Fitting a nanobody to the helices of UPF0342 protein BA_0863

A helical surface that mixes oily side chains with glutamines and charged groups poses an awkward chemical problem: a binder has to cover the oily parts without leaving the polar ones stripped of water and short of partners. The site considered here, on UPF0342 protein BA_0863/GBAA_0863/BAS0820, was such a surface, and the binder was a nanobody.

The target sequence was: MTKNIHDVAYELQKAIAENDDFKTLKESYAAVQADAASKNLFDEFRTMQLSLQQKMMQGQEITEEDNQQAQEVVVRIQQDAKITKLMETEQRLNVVIGDVNKIIMKPLEELYSAQQQV

The starting nanobody was: QGQLVESGGGLVQPGGSLRLSCADAGSILGVNAMGWYRQAPGKERELVARINVVGLTDYADFVKGRFTISRDNAKSTLYLQMNSLKPEDTAMYYCAKSFSLLGFPSPPYWGQGTRVTVSA

Here is the predicted structure of the unmutated complex.
């Protein structure tokens, strides 16, 4: 009997929600949100990061002022213990999610690789 | 739009060393998570090493302390120092960057790659 792909996907969702790295991420995110100084700095960094990403996607110039502002924010980010913990936890979870995505995509990747083997 | 350019690949004997570079002249390197990936012929592209905005590094198990990722924000350059190279390390090596910080992985921006060949 073939398993239903959506039923298996919901089992995966539950496993992610119960994953220790995910639980730690939730805790570290809540810690940042609960401290006004850390929250404001985190929001400043995220807003800057998204703005720079948008400029890059649209081919807009990254100015000297952008570079200076970004460098100053990054230094403060690296010195904030709550945000640093959050970024560490995110990286660990991203490893887990990346491994899952690789497993999910393997049948398609194998199909394309077989077409390139000549 | 920022463009990633890898360099430093080449032919090297087993046990040798190479230093890969990835230049990102059109972007602010320090605000990105960055990484090195590799793909051997007929195999999947796989993570080698990554470094995030706060400098936390992560390495694939097969690296076993032989490779070191680093970046120089002043030169907008990401590096991969590769020591004790083995024939199994033969692959095309790609630099990648991402703006994702709390989201699921967005598609990274890839470079064109630099070839590393490890053979006697």
């Amino acid at each position: 009997m073939t398993k239903n792909i959506h039923d298996v996907a919901y089992e995966l969702q539950k496993a992610i929600a119960e994953n220790d790295d995910f639980k730690t991420l939730k805790e570290s995110y809540a810690a940042v949100q609960a401290d006004a100084a850390s929250k404001n700095l985190f929001d400043e960094f995220r807003t800057m990061q998204l703005s720079l990403q948008q400029k890059m996607m649209q081919g807009q110039e990254i100015t000297e002022e952008d570079n200076q502002q970004a460098q100053e924010v990054v230094v403060r980010i690296q010195q904030d213990a709550k945000i640093t913990k959050l970024m560490e936890t995110e990286q660990r979870l991203n490893v887990v999610i990346g491994d899952v995505n690789k497993i999910i995509m393997k049948p398609l990747e194998e199909l394309y690789s077989a077409q390139q083997q000549v | 739009q920022g463009q990633l350019v890898e360099s430093g690949g080449g032919l090297v004997q087993p046990g040798g060393s190479l230093r890969l570079s990835c230049a990102d002249a059109g972007s602010i390197l320090g605000v990105n998570a960055m990484g090195w990936y590799r793909q051997a012929p007929g195999k999947e592209r796989e993570l080698v090493a990554r470094i995030n905005v706060v400098g936390l590094t992560d390495y694939a198990d097969f690296v076993k302390g032989r490779f070191t990722i680093s970046r120089d924000n002043a030169k907008s350059t990401l590096y991969l120092q590769m020591n004790s190279l083995k024939p199994e390390d033969t692959a095309m090596y790609y630099c990648a960057k991402s703006f994702s910080l709390l989201g699921f992985p967005s598609p990274p921006y890839w470079g064109q790659g630099t070839r590393v060949t490890v053979s006697a």

Every structure and binding verdict came from computation, and none from measurement. I numbered each chain sequentially, without an antibody scheme. Each mutant was compared with the template, meaning the best design up to that point.

The first mutant combined Arg50→Asn in CDR2 with Gly103→Phe in CDR3. Arg50 had rested on target Gln91, while Gly103 had grazed target Glu90 and Asn94. The predicted verdict was inconsequential, and the template stayed. Asn50 hydrogen-bonded to Gln91 and Phe103 reached target Tyr29, but together these new contacts brought no evident advantage.

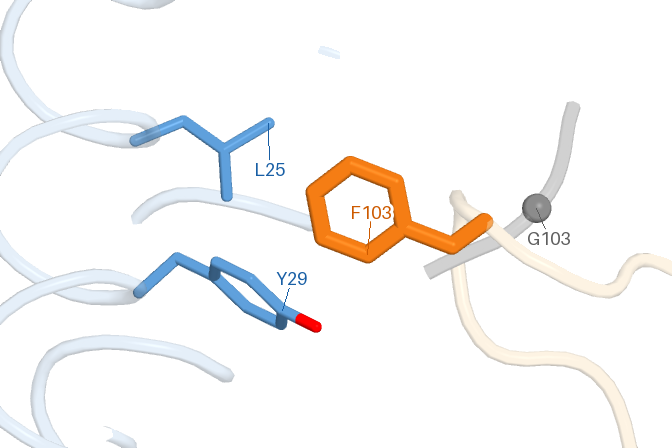
Gly103→Phe is shown with the old residue in gray, the new one in orange, and target Leu25 and Tyr29 in blue. Dashes in these pictures mark polar contacts in a single prediction; a bond that most other predictions lack is treated as absent in the text.

Asp58→Asn removed the charge from a CDR2 residue that had brushed target Gln91 and Val95. If I had to sum up the prediction in a word, it would be neutral. The amide kept the same faint contacts, suggesting that the charge mattered little, and it was not retained.

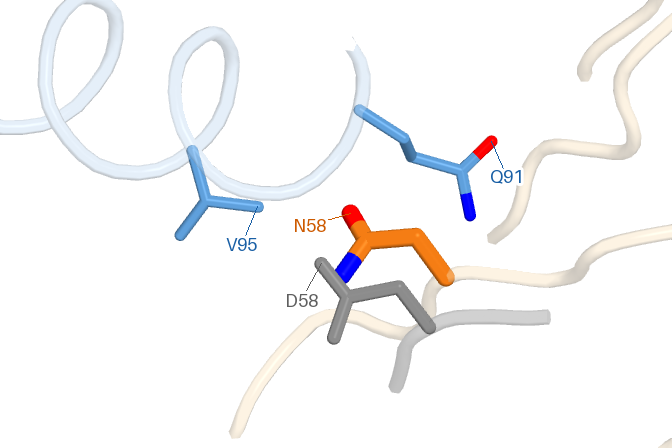
Asp58→Asn is shown beside target Gln91 and Val95.

Next, Ala33→Thr in CDR1 accompanied Asp58→Ile. Ala33 had no consistent partner, and Asp58 lay just within reach of target Gln91 and Val95. The outcome was a predicted gain in binding, and this mutant became the template. Ile58 settled against both residues, Thr33 grazed Gln91, and binder Val53 picked up target Val74. Added nonpolar contact may have helped, but neither substitution could be credited alone.

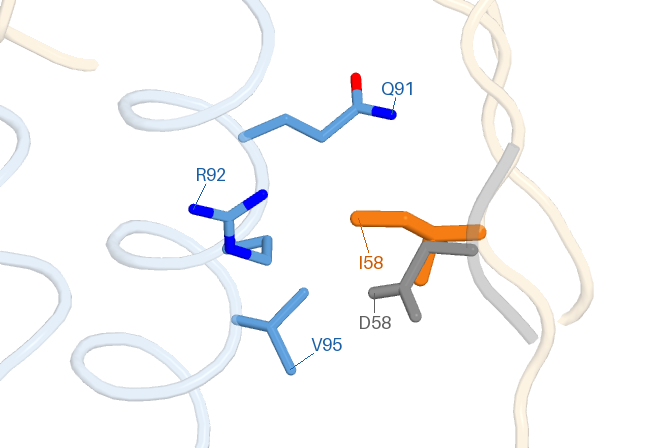
Asp58→Ile is shown with target Gln91, Arg92 and Val95.

Leu101→Tyr and Gly103→Pro both altered CDR3. In this template, Leu101 lay against target Arg46 and Leu50, and the Gly103 backbone hydrogen-bonded to target Glu90. Introducing the pair gave no shift in modelled binding, so neither was kept. Tyr101 still met Arg46, while Pro103, which has no backbone NH to donate, only skimmed target Asn94 and Ile97. The contacts did not explain why losing the bond cost so little.

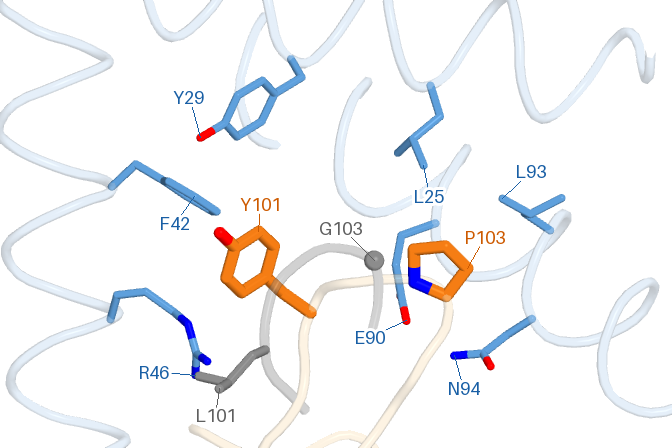
Leu101→Tyr and Gly103→Pro are shown among target residues including Tyr29, Phe42, Arg46, Glu90 and Asn94.

Val54→Gln in CDR2 came with Phe99→Thr in CDR3. Val54 had nestled among target Gln78, Thr84 and Met87, and Phe99 had covered target Gln49, Leu52, Gln53 and Met56. The pair left the predicted hold looser than the template's. Gln54 kept its neighbors and added hydrogen bonds to target Thr84 and the backbone of target Ile77, but Thr99 scarcely reached Gln53. Losing the broad aromatic ring probably outweighed those bonds.

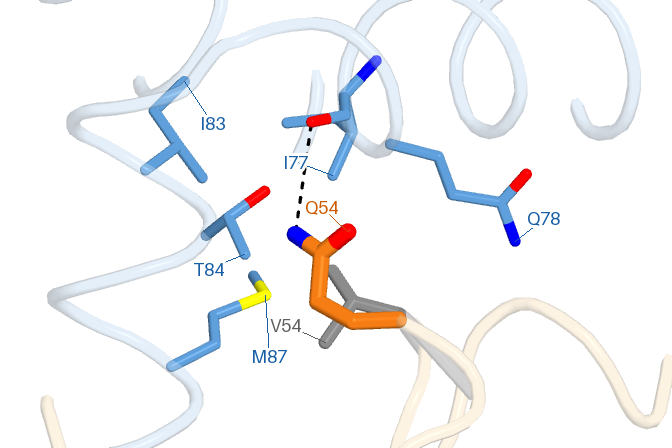
Val54→Gln is shown with target Ile77, Gln78, Thr84 and Met87.

Ile58→Ser put a small polar group where isoleucine had leaned on target Gln91 and Val95. The computed verdict was inconsequential, and Ile58 remained. Serine made only glancing contact with those residues, while the backbone of binder Phe99 gained a hydrogen bond to target Gln49. Hydrophobic bulk at position 58 therefore seemed dispensable.

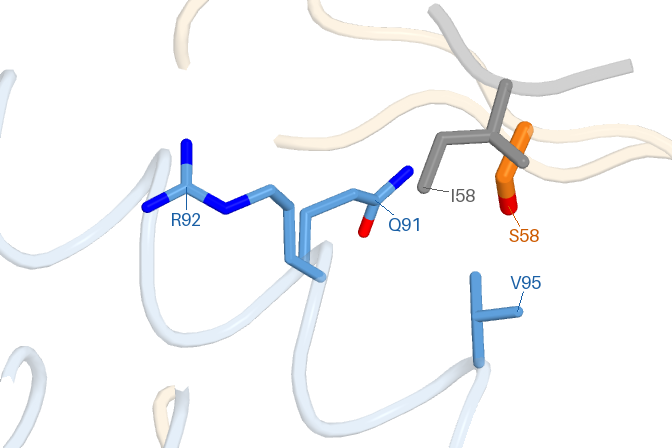
Ile58→Ser is shown near target Gln91, Arg92 and Val95.

Asn52→Tyr replaced a CDR2 amide that had hydrogen-bonded to the backbone of target Met87 and rested on target Gln91. Summed up briefly, the prediction was far worse. No reliable bound arrangement emerged, so the new contacts were unknown. A short amide can tuck close to a helix backbone, and a tyrosine ring probably could not fit that space.

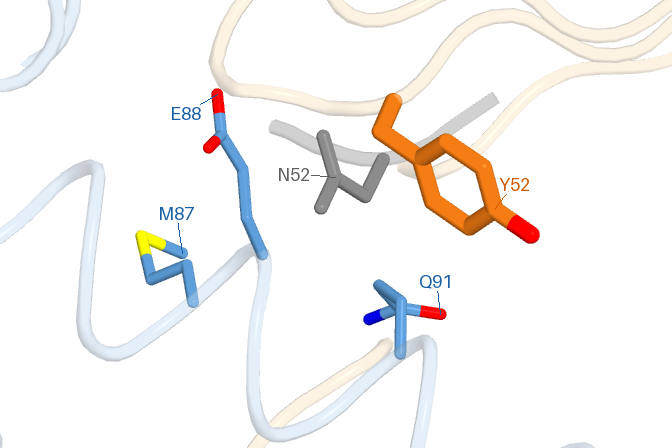
Asn52→Tyr is shown with target Met87, Glu88 and Gln91.

Gly30→Ile in CDR1 and Val54→Tyr enlarged two residues at once. Gly30 had just brushed target Val74, and Val54 had sat against target Gln78, Thr84 and Met87. The outcome was a large loss of predicted binding, and the nanobody could not be placed with confidence. Crowding was a plausible cause, at either position or both.

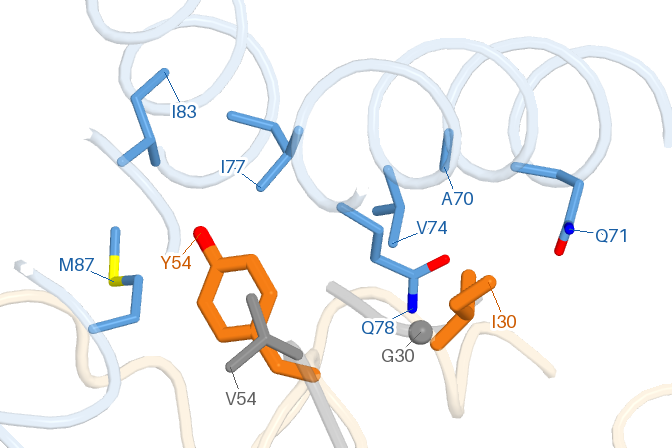
Val54→Tyr and Gly30→Ile are shown with target residues including Ala70, Val74, Gln78 and Met87.

Leu56→Thr changed a CDR2 residue whose side chain lay on target Glu88 and whose backbone hydrogen-bonded to target Gln91. Introducing it gave an improvement in computed binding, and Thr56 entered the template. It still touched Glu88, and no added contact explained the gain. A smaller, partly polar side chain may simply have suited this polar stretch better.

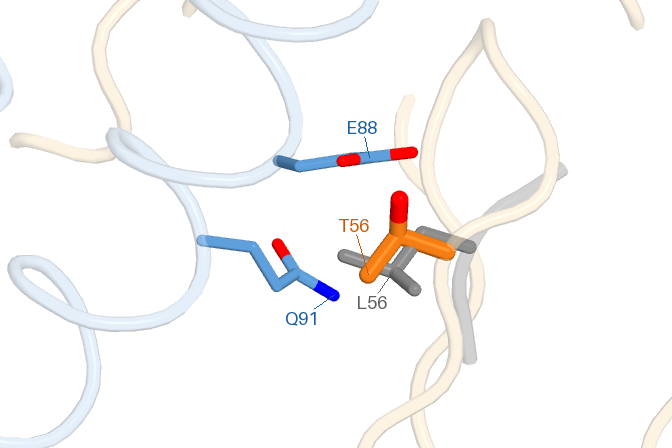
Leu56→Thr is shown beside target Glu88 and Gln91.

Ser27→Thr added a methyl group in CDR1, where serine had lightly touched target Met56. It left the predicted hold as it was, and the template kept serine. Thr27 grazed target Ile62 and Asn67, while binder Ile28 lost contact with target Leu52 and Asp66. This edge of the interface apparently tolerated some rearrangement.

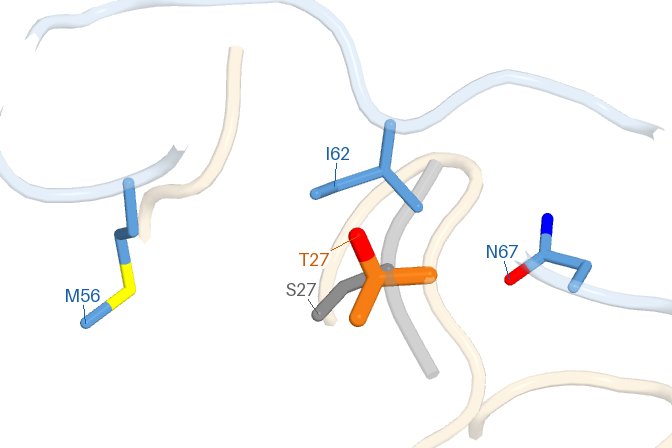
Ser27→Thr is shown with target Met56, Ile62 and Asn67.

Gly30→Ala gave a side chain to the glycine that had hardly reached target Val74. The modelled verdict was beneficial, and Ala30 was carried forward. It lightly touched target Gln71 and Val74, and binder framework residue Asn73 gained a backbone hydrogen bond to Gln71, although binder Phe99 lost target Leu52. The methyl may have filled a small gap or steadied the loop, since alanine permits fewer backbone shapes than glycine.

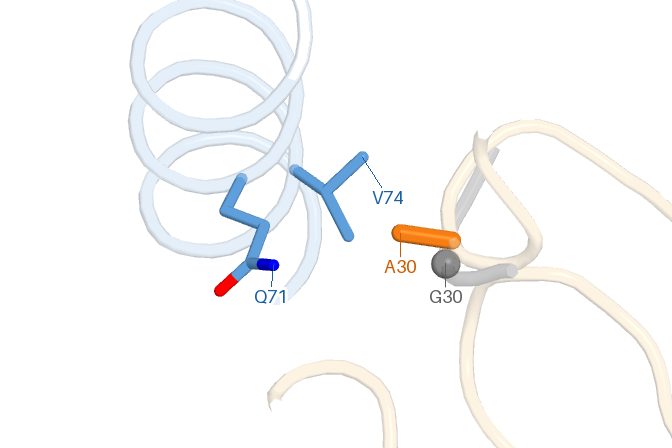
Gly30→Ala is shown near target Gln71 and Val74.

Ile51→Leu in CDR2 was paired with Tyr109→Ala in CDR3. Ile51 had skimmed target Gln91, whereas Tyr109 had pressed on target Met56. In a word, the prediction was worse. Leu51 behaved much as isoleucine had, but Ala109 had no lasting contact, and binder Lys97 also lost Met56. Methionine sits well against aromatic rings, so uncovering it was the likelier cause.

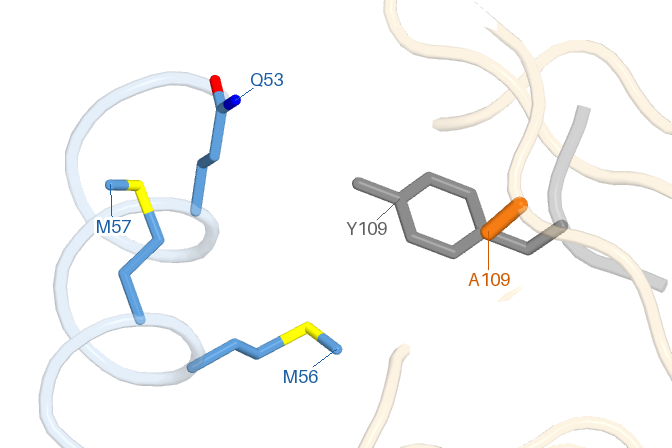
Tyr109→Ala is shown with target Gln53, Met56 and Met57.

Another mutant joined Thr56→Ile to Leu102→Phe in CDR3. In the template, Thr56 met target Gln91 through packing and a backbone hydrogen bond, and Leu102 touched target Tyr29 while its backbone bonded to target Glu90. The outcome was a loss of predicted binding. Ile56 kept its bond and lay on target Glu88, while Phe102 added target Phe42 and Leu86 but lost the bond to Glu90. That loss, or the return of an oily residue at position 56, could have been responsible.

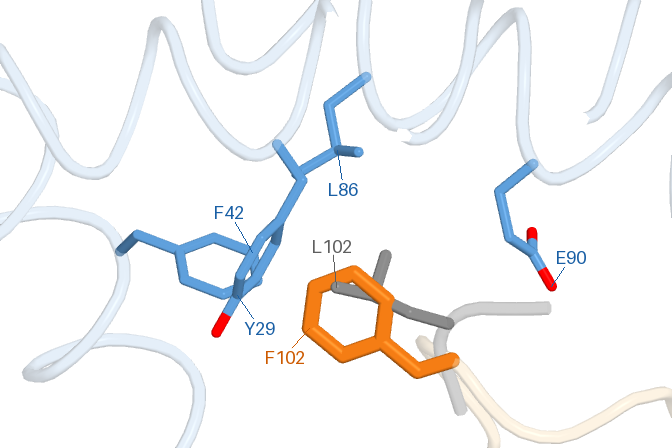
Leu102→Phe is shown among target Tyr29, Phe42, Leu86 and Glu90.

Val31→Leu lengthened a CDR1 residue that touched target Leu52 and hydrogen-bonded through its backbone to target Gln49. Introducing it brought a decline in modelled binding. Leu31 kept both contacts and also reached target Phe45 and Ala70, but binder Thr56, Lys97 and Phe99 lost their packing on target Gln91, Met56 and Gln49, respectively. The longer side chain may have acted as a wedge, gaining contact locally while unseating the other loops.

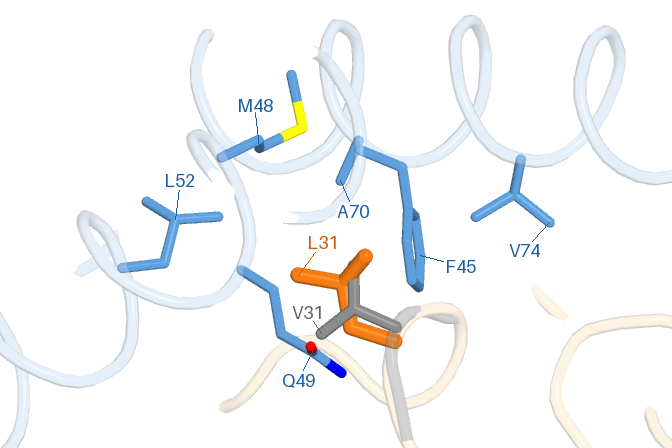
Val31→Leu is shown with target residues including Phe45, Gln49, Leu52 and Ala70.

Ile58→Asp and Phe104→Arg exchanged two hydrophobic residues for charged ones. Ile58 had rested on target Gln91 and Val95, and Phe104, in CDR3, had grazed target Asn94. The pair left the predicted hold tighter, and both entered the template. Asp58 kept Val95, and binder Ser106 gained a hydrogen bond to target Gln53. Arg104 lay near target Arg46, a like charge, so its own contacts did not explain the gain. CDR3 may have settled differently, but neither substitution was tested alone on this template.

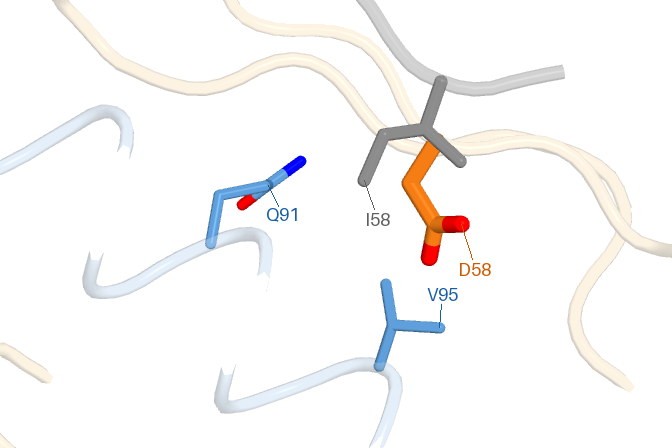
Ile58→Asp is shown beside target Gln91 and Val95.

Ala30→Met came with Phe99→Tyr. Ala30 had sat on target Val74, while Phe99 had covered target Gln49, Gln53 and Met56 and made a backbone hydrogen bond to target Arg46. The predicted verdict was detrimental. Met30 spread across target Ala70, Gln71 and Val74, but Tyr99 lost Met56 and the bond. Binder Leu101 traded target Phe42 for Leu50, and binder Asn73 and Leu102 lost their bonds to target Gln71 and Glu90. Either enlargement could have displaced the loops.

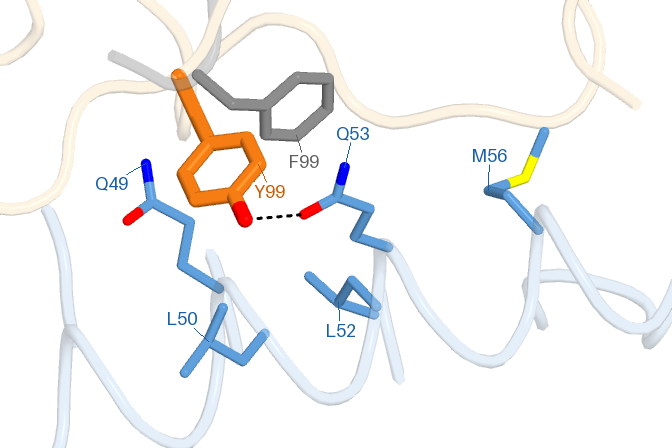
Phe99→Tyr is shown with target Gln49, Leu50, Leu52, Gln53 and Met56.

Phe99→Leu on its own removed the ring that lay over target Gln49, Gln53 and Met56, while keeping the position hydrophobic. My one word for the prediction would be worse. Leu99 retained the glutamines but lost Met56 and the backbone bond to target Arg46. Binder Lys97, Leu101 and Leu102 also lost their respective links to target Met56, Phe42 and Glu90. The ring's reach and flat shape probably helped to seat much of CDR3.

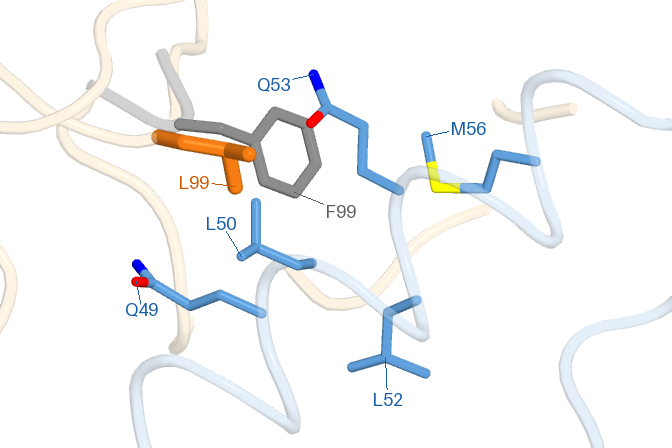
Phe99→Leu is shown against target Gln49, Leu50, Leu52, Gln53 and Met56.

Ala30→Ser and Val31→Leu changed adjacent CDR1 residues. Ala30 had touched target Val74, and Val31 had met target Phe45 and Leu52, with a backbone bond to target Gln49. The outcome was a large loss of computed binding. Ser30 kept Val74, and Leu31 added target Ala70 but lost its bond. Binder Val54 came off target Gln78, and binder Asn73 and Ser106 lost their bonds to target Gln71 and Gln53. Leu31 had already fared badly alone, and serine may have compounded the damage, though the templates differed.

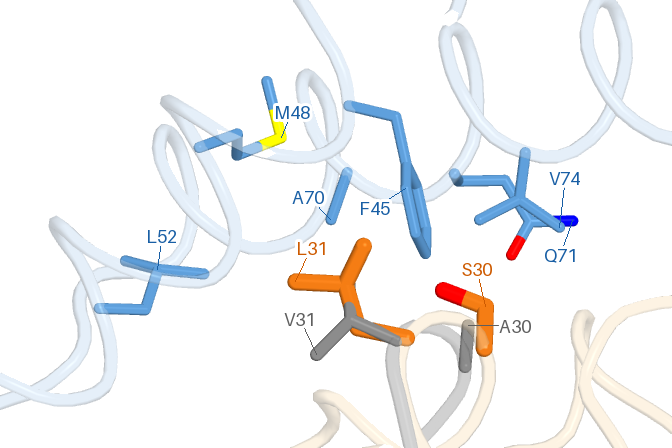
Val31→Leu and Ala30→Ser are shown with target residues including Phe45, Leu52, Ala70 and Val74.

The best design overall carried Gly30→Ala, Ala33→Thr, Leu56→Thr and Phe104→Arg, with position 58 back at its starting aspartate. It was predicted to bind far better than the starting nanobody, through a confidently modelled interface.

Its sequence was: QGQLVESGGGLVQPGGSLRLSCADAGSILAVNTMGWYRQAPGKERELVARINVVGTTDYADFVKGRFTISRDNAKSTLYLQMNSLKPEDTAMYYCAKSFSLLGRPSPPYWGQGTRVTVSA

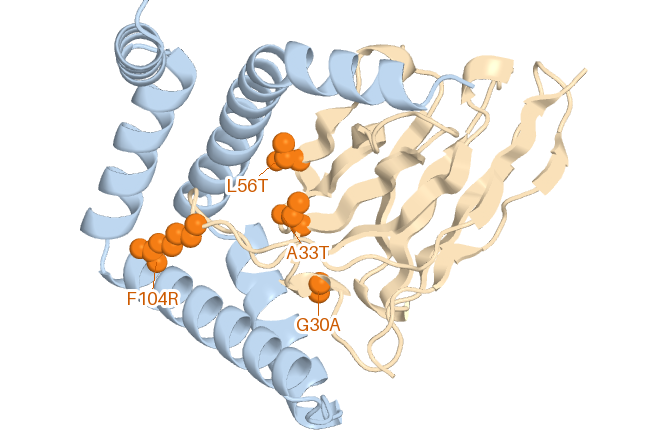
The whole complex is shown with the target in pale blue, the binder in pale orange, and side chains that differ from the start as orange spheres.

So what did this target want from a binder? In CDR1, the predictions favored compact nonpolar residues: Ala30 against target Val74, and Val31 against target Phe45 and Leu52. In CDR2, they favored the short Asn52 amide bonded to the backbone of target Met87, valines at 53 and 54, and the small, polar Thr56 beside target Glu88 and Gln91. Position 58 was permissive, and Thr33 and Arg104 were each favored only as part of a pair.

In CDR3, the predictions favored aromatic Phe99 and Tyr109 around target Met56, along with leucines at 101 and 102 near target Phe42 and backbone bonds to target Glu90. They argued against shrinking those aromatic residues, against extra bulk at binder positions 31 and 52, and, less certainly, against large side chains at 30 and 54. Extra contact at one position was a poor trade in these models when it unseated the neighboring loops.